The target is a DUF4440 domain-containing protein from Hypocreales: MGEPKKGTILARNKEGTLEASALLWRALTSDKPETFRKYVTKDAVLAEPDRRVYSPKTEPTLDEYIEDDYEPWTAYKIHGEPEFVEIDMMASALTYRVTAWKLKGGEMVATEGWCSSVFRQGPGGDWRCCCHHMAKI

The starting antibody Fv, with heavy (HC) and light (LC) chains each numbered sequentially: VH: EVKLEESGGGLVQPGGSMKLSCAASGFTFSPIVTDWVRQSPEKGLEWVAEIISPKYDGATNYAESVKGRFTISRDDSRSVVYLQMNNLKPEDTGIYYCTGVLMFYWGQGTTLTVSS VL: DIVLTQSPASLAVSLGQRATISCRASESLLLNLSGQLNWFQQKAGQPPKFLIYAGSRLASGVPARFSGSGSGTDFSLIIHPVEEDDTAVYFCQQYSGYSSTFGGGTKLEIK

Predicted starting complex, target first:
Amino acid sequence: MGEPKKGTILARNKEGTLEASALLWRALTSDKPETFRKYVTKDAVLAEPDRRVYSPKTEPTLDEYIEDDYEPWTAYKIHGEPEFVEIDMMASALTYRVTAWKLKGGEMVATEGWCSSVFRQGPGGDWRCCCHHMAKI
Amino acid sequence: EVKLEESGGGLVQPGGSMKLSCAASGFTFSPIVTDWVRQSPEKGLEWVAEIISPKYDGATNYAESVKGRFTISRDDSRSVVYLQMNNLKPEDTGIYYCTGVLMFYWGQGTTLTVSS
Amino acid sequence: DIVLTQSPASLAVSLGQRATISCRASESLLLNLSGQLNWFQQKAGQPPKFLIYAGSRLASGVPARFSGSGSGTDFSLIIHPVEEDDTAVYFCQQYSGYSSTFGGGTKLEIK
Repeated sequence: MGEPKKGTILARNKEGTLEASALLWRALTSDKPETFRKYVTKDAVLAEPDRRVYSPKTEPTLDEYIEDDYEPWTAYKIHGEPEFVEIDMMASALTYRVTAWKLKGGEMVATEGWCSSVFRQGPGGDWRCCCHHMAKI
Repeated sequence: EVKLEESGGGLVQPGGSMKLSCAASGFTFSPIVTDWVRQSPEKGLEWVAEIISPKYDGATNYAESVKGRFTISRDDSRSVVYLQMNNLKPEDTGIYYCTGVLMFYWGQGTTLTVSS
Repeated sequence: DIVLTQSPASLAVSLGQRATISCRASESLLLNLSGQLNWFQQKAGQPPKFLIYAGSRLASGVPARFSGSGSGTDFSLIIHPVEEDDTAVYFCQQYSGYSSTFGGGTKLEIK
């Protein structure tokens, strides 16, 4: 992996956003709820391909869902370079196509979708996901 | 049931060419991601090339050791992936496996021997 | 390219004992696009089969005596207790967004 372009605040925020996206997907492929809590904000909203939405206000809450019912993706492939949007100095979004697979009964079952992931920079300068939507194609 | 079946291996002299085929069956659609992996006693398992369905971007990627000499391609209407191998060297000798879905599915392999 | 270095190249382990196989990546796997380190088992005359994916998750049908651990650059496959059927070569593997690499393999013999 080569060194990202130096210089601009935009370039550094894009790098931080891409890093946060990689860590989000580490959480989405993990069977350990603490990984999710590490890389996703407490107030986050998760919209799943089956059109269910989870947040601190839903029933079950996002935390309950991640702890009790979440089934991690087995593998994923992001297609092309994600489209980056700077919302402001401390907020950003990525939009991208993905193929994600779950191992079901010994078979890899694909879900193809569009993702939008929204990130917020915390007080320590770290970027974390606060909204993730995977819309099934 | 998903199946991947390689063909086209054999004996070839250094500097020669060979084309491998991988027939895919049992997928609802052609595999989205297909990779070739080779194996030799000296190098073990070595990833060779990857191709993405043209449904997305049709991207191809190659190991540095084969770049410029090997070309991966696919014909989704026939559910076949190809590996064209040119300017073959003795170090290309090995069993060539077709794999799908980030190597969750493997064929049985076809053997390539590059020797004078 | 990310180089994966496995050690040892071979080991012999008595039935019922612990086998530990190490895989070291030349750079951290934390932030690659696929985010995965995988383990494959290959028995003589067969293609490789998935054993462990995403660092620690067992493939379907793999017994619980197999486990994977590690993060960043250092990963381990642990087999405990070792059984006769575990005679095989074990490979670690990673995907980056543009390429994939394998470790050199570790031959496990039961003795």

Every structure and effect on binding here is computed rather than measured.

## Variant 1: CDR-H3 and CDR-L1

HC valine 101 to isoleucine, leucine 102 to phenylalanine and tyrosine 105 to tryptophan join LC leucine 29 to aspartate. The variant ranks far lower than its parent, the starting design. The original HC residues rest against target Trp101 and Met108. Larger replacements may crowd that patch, but there is no reliable pose to check.

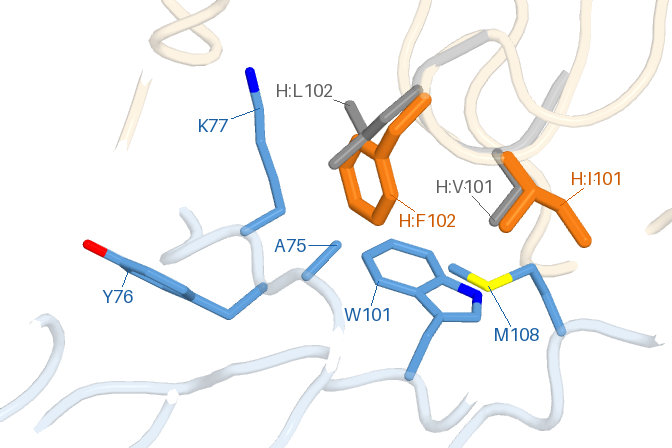
HC Ile101 and Phe102 overlaid on the parent's pose near target Trp101 and Met108, with old side chains gray, new ones orange and target residues blue. Only one of the repeated predictions is pictured each time, with dashes for its possible hydrogen bonds; only those that persist from model to model count as bonds in the text.

## Variant 2: Serine at LC 31

LC leucine 31 to serine, in CDR-L1, leaves predicted affinity about the same. Leucine lies against target Glu19, while serine finds no lasting partner, so that contact seems dispensable.

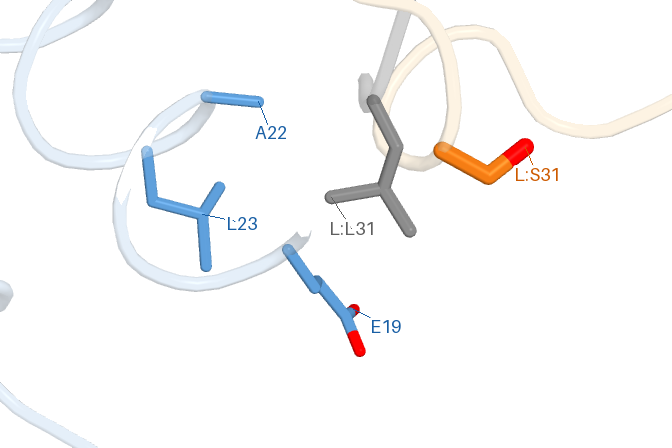
LC leucine 31 to serine, near target Glu19, Ala22 and Leu23.

## Variant 3: Histidine at HC 105

HC tyrosine 105 to histidine, in CDR-H3, is expected to reduce affinity. Tyrosine packs against target Met108 and hydrogen-bonds to its backbone. The shorter histidine may not manage both, though its placement is uncertain.

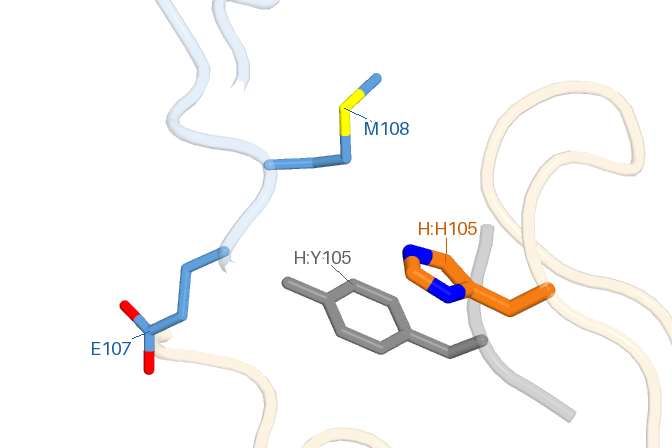
HC tyrosine 105 to histidine, near target Glu107 and Met108.

## Variant 4: Arginine at LC 31

With LC leucine 31 to arginine, the ranking hardly moves. Contact with target Glu19 gives way to a salt bridge with target Glu15, while LC Leu29 loses a backbone hydrogen bond. The new charge pair brings no evident net benefit, and the parent stays.

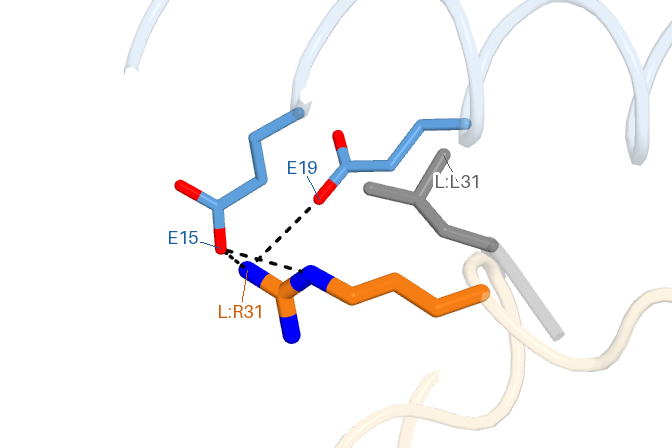
LC leucine 31 to arginine near target Glu15 and Glu19, with the parent overlaid on the new pose.

## Variant 5: CDR-H2 and CDR-H3

HC glutamate 50 to arginine, tyrosine 56 to valine, aspartate 57 to glutamate and tyrosine 105 to glycine together rank far lower. No dependable pose emerges. HC Glu50 normally pairs with target Lys77, which arginine could repel, and two aromatic rings also leave the interface, so the blame cannot be assigned.

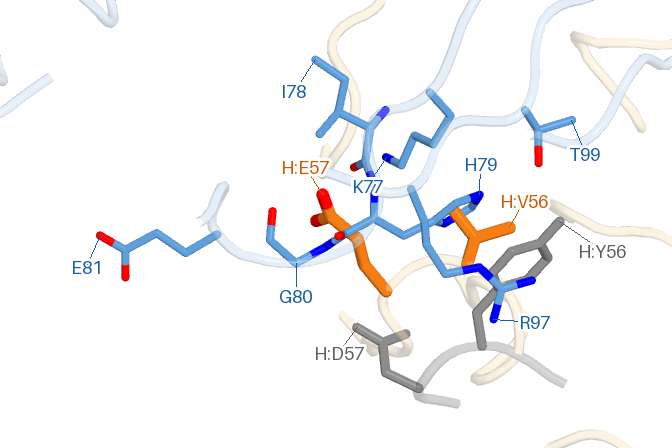
HC Val56 and Glu57 overlaid on the parent's pose near target His79, Gly80 and Arg97.

## Variant 6: Polar residues in both chains

HC isoleucine 32 to threonine and leucine 102 to asparagine, with LC glutamate 27 to glutamine and serine 34 to asparagine, are expected to reduce affinity. In the parent, HC Ile32 meets target Thr99 and Glu112, and HC Leu102 meets target Trp101. Polar replacements may weaken this packing, though the pose is unresolved.

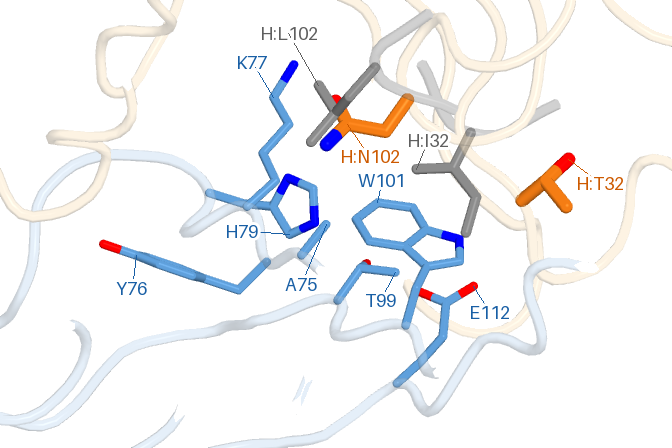
The mutations to HC Thr32 and Asn102, near target Thr99, Trp101 and Glu112.

## Variant 7: Arginine at LC 33

LC leucine 33 to arginine is expected to enhance affinity greatly. This CDR-L1 position keeps its backbone hydrogen bond to target Tyr76 and adds a salt bridge to target Glu81. Its neighbor, LC Asn32, also gains a backbone hydrogen bond to target Tyr76. A long, positive side chain reaching an acid that leucine cannot pair with likely explains the gain. This becomes the parent.

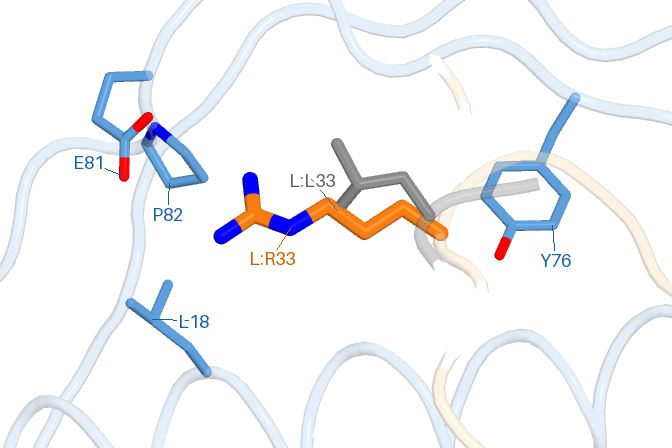
LC leucine 33 to arginine, near target Tyr76 and Glu81.

## Variant 8: Phenylalanine at HC 56

HC tyrosine 56 to phenylalanine, in CDR-H2, ranks lower. The ring still sits against target His79 and Arg97, but without its hydroxyl it loses hydrogen bonds to target Thr99 and Glu112. In this pose, added packing against that glutamate apparently falls short of compensating.

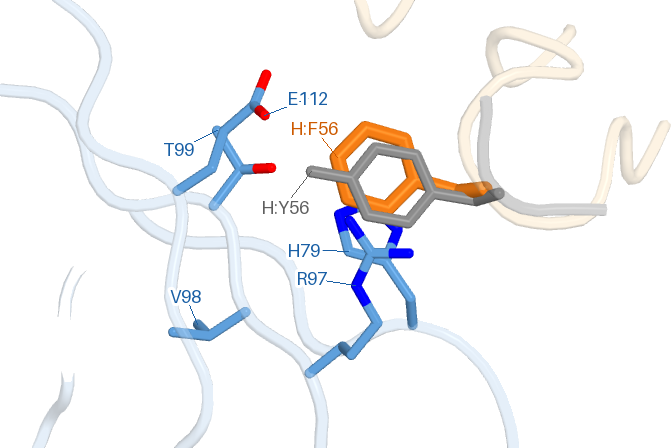
HC tyrosine 56 to phenylalanine, among target His79, Arg97, Thr99 and Glu112.

## Variant 9: Asparagine at LC 35

Predicted affinity drops sharply with LC glycine 35 to asparagine. Glycine only grazes target Tyr76, and the variant cannot be placed reliably, so contacts do not explain the loss. CDR-L1 may need glycine's small size or backbone freedom.

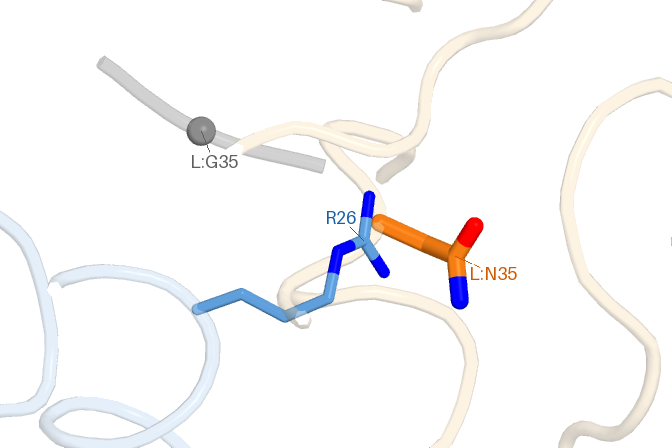
LC glycine 35 to asparagine, overlaid on the parent's pose near target Arg26.

## Variant 10: CDR-H1 and around CDR-L2

HC isoleucine 32 to threonine accompanies LC tyrosine 53 to asparagine, serine 56 to methionine and arginine 57 to asparagine. The set ranks far lower. In the parent, framework residue LC Tyr53 leans on target Thr74, and LC Arg57 hydrogen-bonds to the backbone of target Thr29 and Trp73. Asparagines may be too short for either job, but no trustworthy pose confirms this.

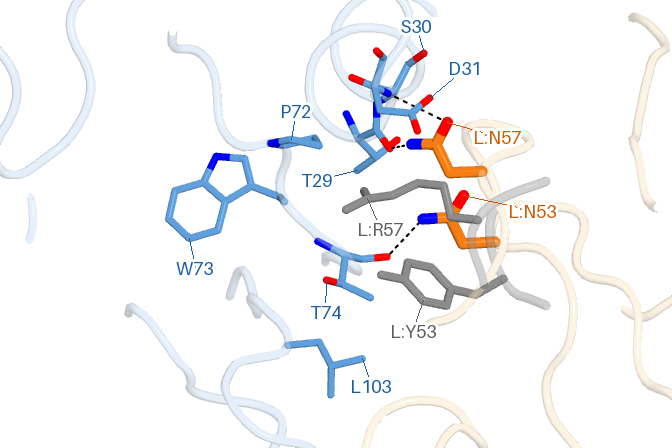
The mutations to LC Asn53 and Asn57, near target Thr29, Trp73 and Thr74.

## Variant 11: Two mutations per chain

HC valine 33 to phenylalanine and isoleucine 52 to glutamine, plus LC arginine 33 to valine and serine 56 to arginine, rank lower. HC Phe33 gains packing against target Lys77 and His79. However, the salt bridge to target Glu81 disappears, and LC Arg56 brings positive charge close to target Arg26. These costs plausibly outweigh the gain.

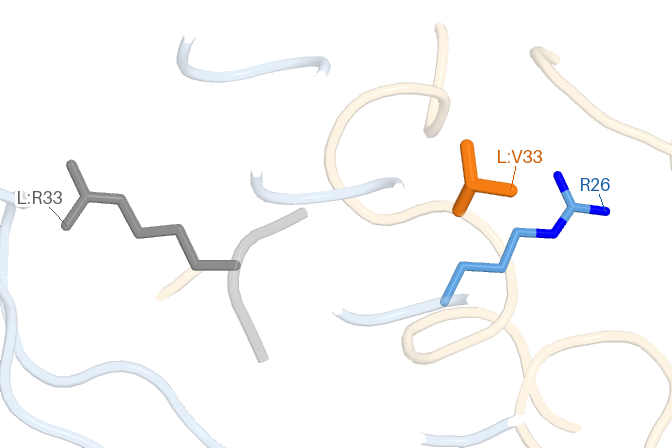
LC arginine 33 to valine near target Arg26, with the parent overlaid on the new pose.

## Variant 12: Across the HC loops

HC isoleucine 32 to alanine, isoleucine 52 to leucine, tyrosine 56 to phenylalanine and valine 101 to asparagine are together expected to enhance affinity greatly, making this the parent.

The pose shifts. HC Asn101 preserves valine's packing against target Trp101 and Met108, and adds hydrogen bonds to the tryptophan and the methionine's backbone. HC Leu52 settles against target His79, while HC Phe56 extends its contacts to target Val98, Glu112, Gly113 and Ile137. HC Ala32 only brushes the surface and may make room for the shift. No single mutation can take the credit, and since HC Phe56 ranks lower alone, its value seems to depend on its neighbors.

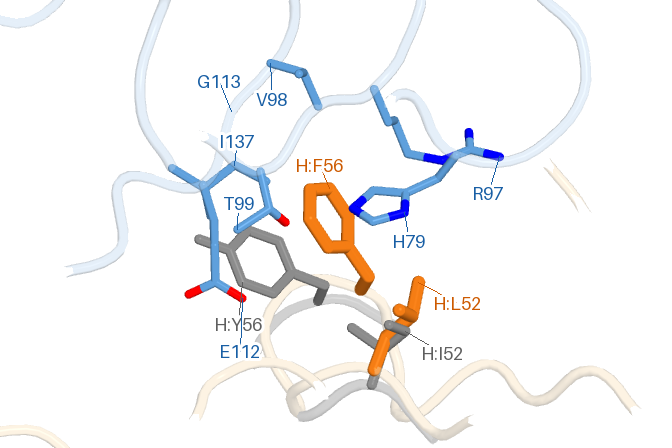
The mutations to HC Phe56 and Leu52 near target His79, Arg97 and Ile137, with the previous parent overlaid on the new pose.

## Variant 13: Leucine at HC 104

HC phenylalanine 104 to leucine is expected to reduce affinity substantially. The ring spans target Leu103 and Met108, whereas leucine reaches only the methionine. This part of CDR-H3 appears to need a broad hydrophobic side chain.

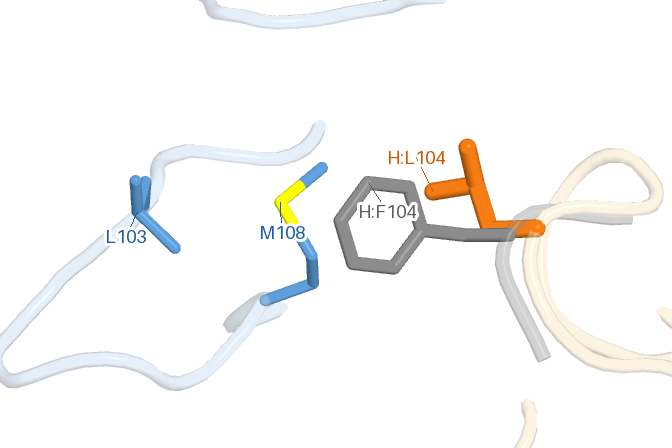
HC phenylalanine 104 to leucine, near target Leu103 and Met108.

## Variant 14: Threonine at HC 52

Changing HC leucine 52 to threonine lowers the ranking. Packing against target His79 fades to a glancing touch, probably because threonine is shorter and offers less nonpolar surface.

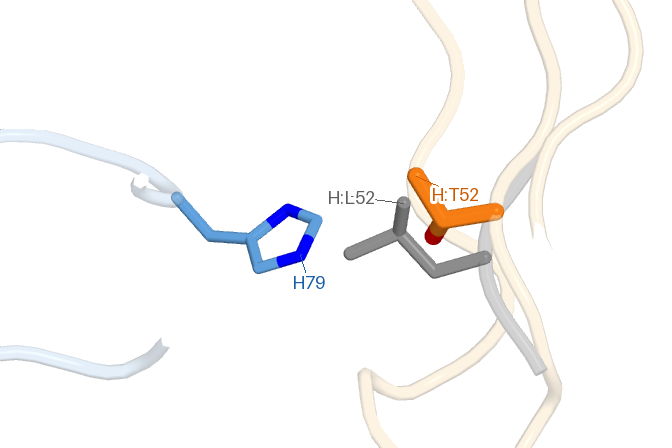
HC leucine 52 to threonine, beside target His79.

## Variant 15: Glutamine at HC 29

HC phenylalanine 29 to glutamine, in CDR-H1, ranks about level and is not kept. The backbone hydrogen bond to target Glu107 survives. Contact with target Val109 is exchanged for packing and a hydrogen bond at target Ala110, apparently an even trade.

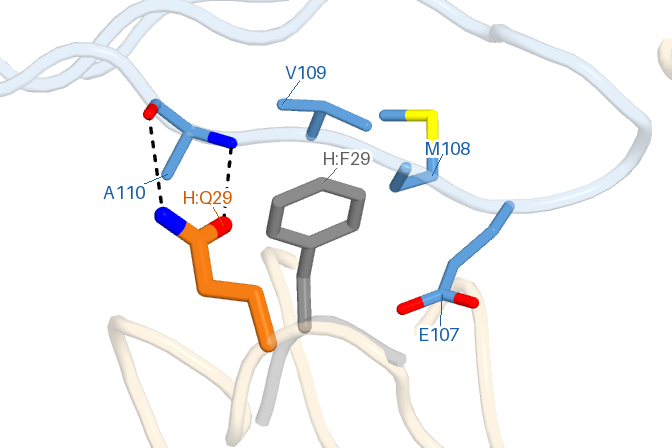
HC phenylalanine 29 to glutamine, near target Glu107, Val109 and Ala110.

## Variant 16: Phenylalanine at LC 95

Little change in affinity is expected from LC tyrosine 95 to phenylalanine, and the parent stays. Either ring in CDR-L3 lies against target Lys77, suggesting that this hydroxyl adds little.

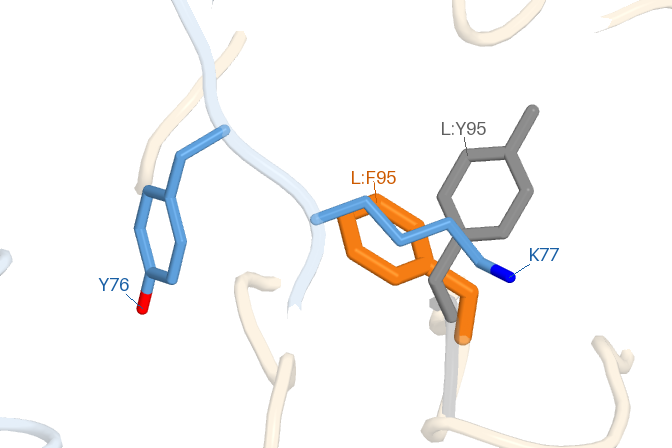
LC tyrosine 95 to phenylalanine, near target Tyr76 and Lys77.

## Variant 17: CDR-H1, CDR-L2 and CDR-L3

HC phenylalanine 27 to aspartate and phenylalanine 29 to tyrosine, with LC arginine 57 to isoleucine and glycine 97 to isoleucine, rank lower. HC Asp27 approaches the like-charged target Glu107, and HC Tyr29 loses steady contact. The LC mutations give up hydrogen bonds to the backbone of target Thr29, Trp73 and Gly80. New packing by LC Ile97 seems insufficient to offset all this.

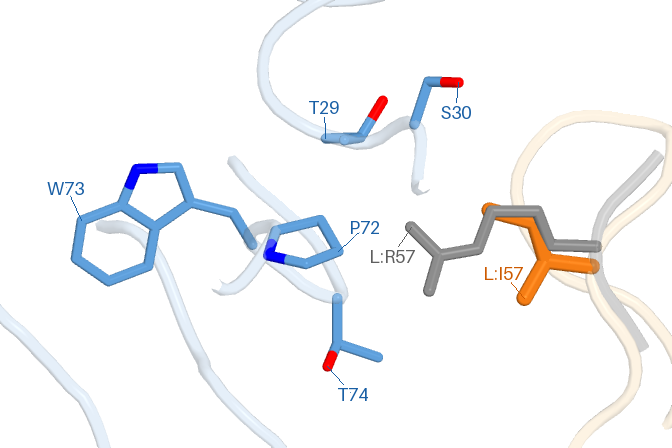
LC arginine 57 to isoleucine, near target Thr29 and Trp73.

## What the predictions favor

The best design is variant 12, carrying LC Arg33 and HC Ala32, Leu52, Phe56 and Asn101: VH: EVKLEESGGGLVQPGGSMKLSCAASGFTFSPAVTDWVRQSPEKGLEWVAEILSPKFDGATNYAESVKGRFTISRDDSRSVVYLQMNNLKPEDTGIYYCTGNLMFYWGQGTTLTVSS VL: DIVLTQSPASLAVSLGQRATISCRASESLLLNRSGQLNWFQQKAGQPPKFLIYAGSRLASGVPARFSGSGSGTDFSLIIHPVEEDDTAVYFCQQYSGYSSTFGGGTKLEIK

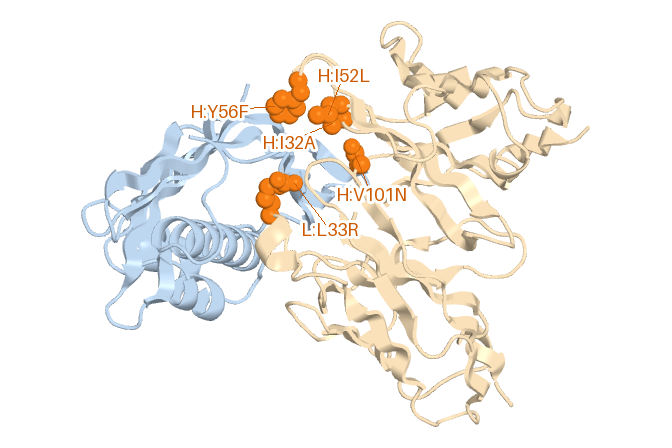
The final complex, with the target pale blue, the binder pale orange and mutated side chains as orange spheres.

The predictions favor aromatic HC Phe104 and Tyr105 around target Met108, with HC Leu102 against target Trp101 and HC Leu52 reaching target His79. Small HC Ala32, aromatic HC Phe56 and hydrogen-bonding HC Asn101 are favored as a set with HC Leu52. Without those partners, tyrosine is preferred at HC 56.

The clearest single gain is positive LC Arg33 facing target Glu81. The best model also keeps HC Glu50 paired with target Lys77 and the long LC Arg57 reaching the target backbone. LC 31, LC 95 and HC 29 tolerate the replacements tried.

The predictions disfavor smaller side chains at HC 52, 104 and 105, and asparagine in place of LC Gly35. The combined variants also suggest, less directly, avoiding like charges beside target Arg26, Lys77 and Glu107.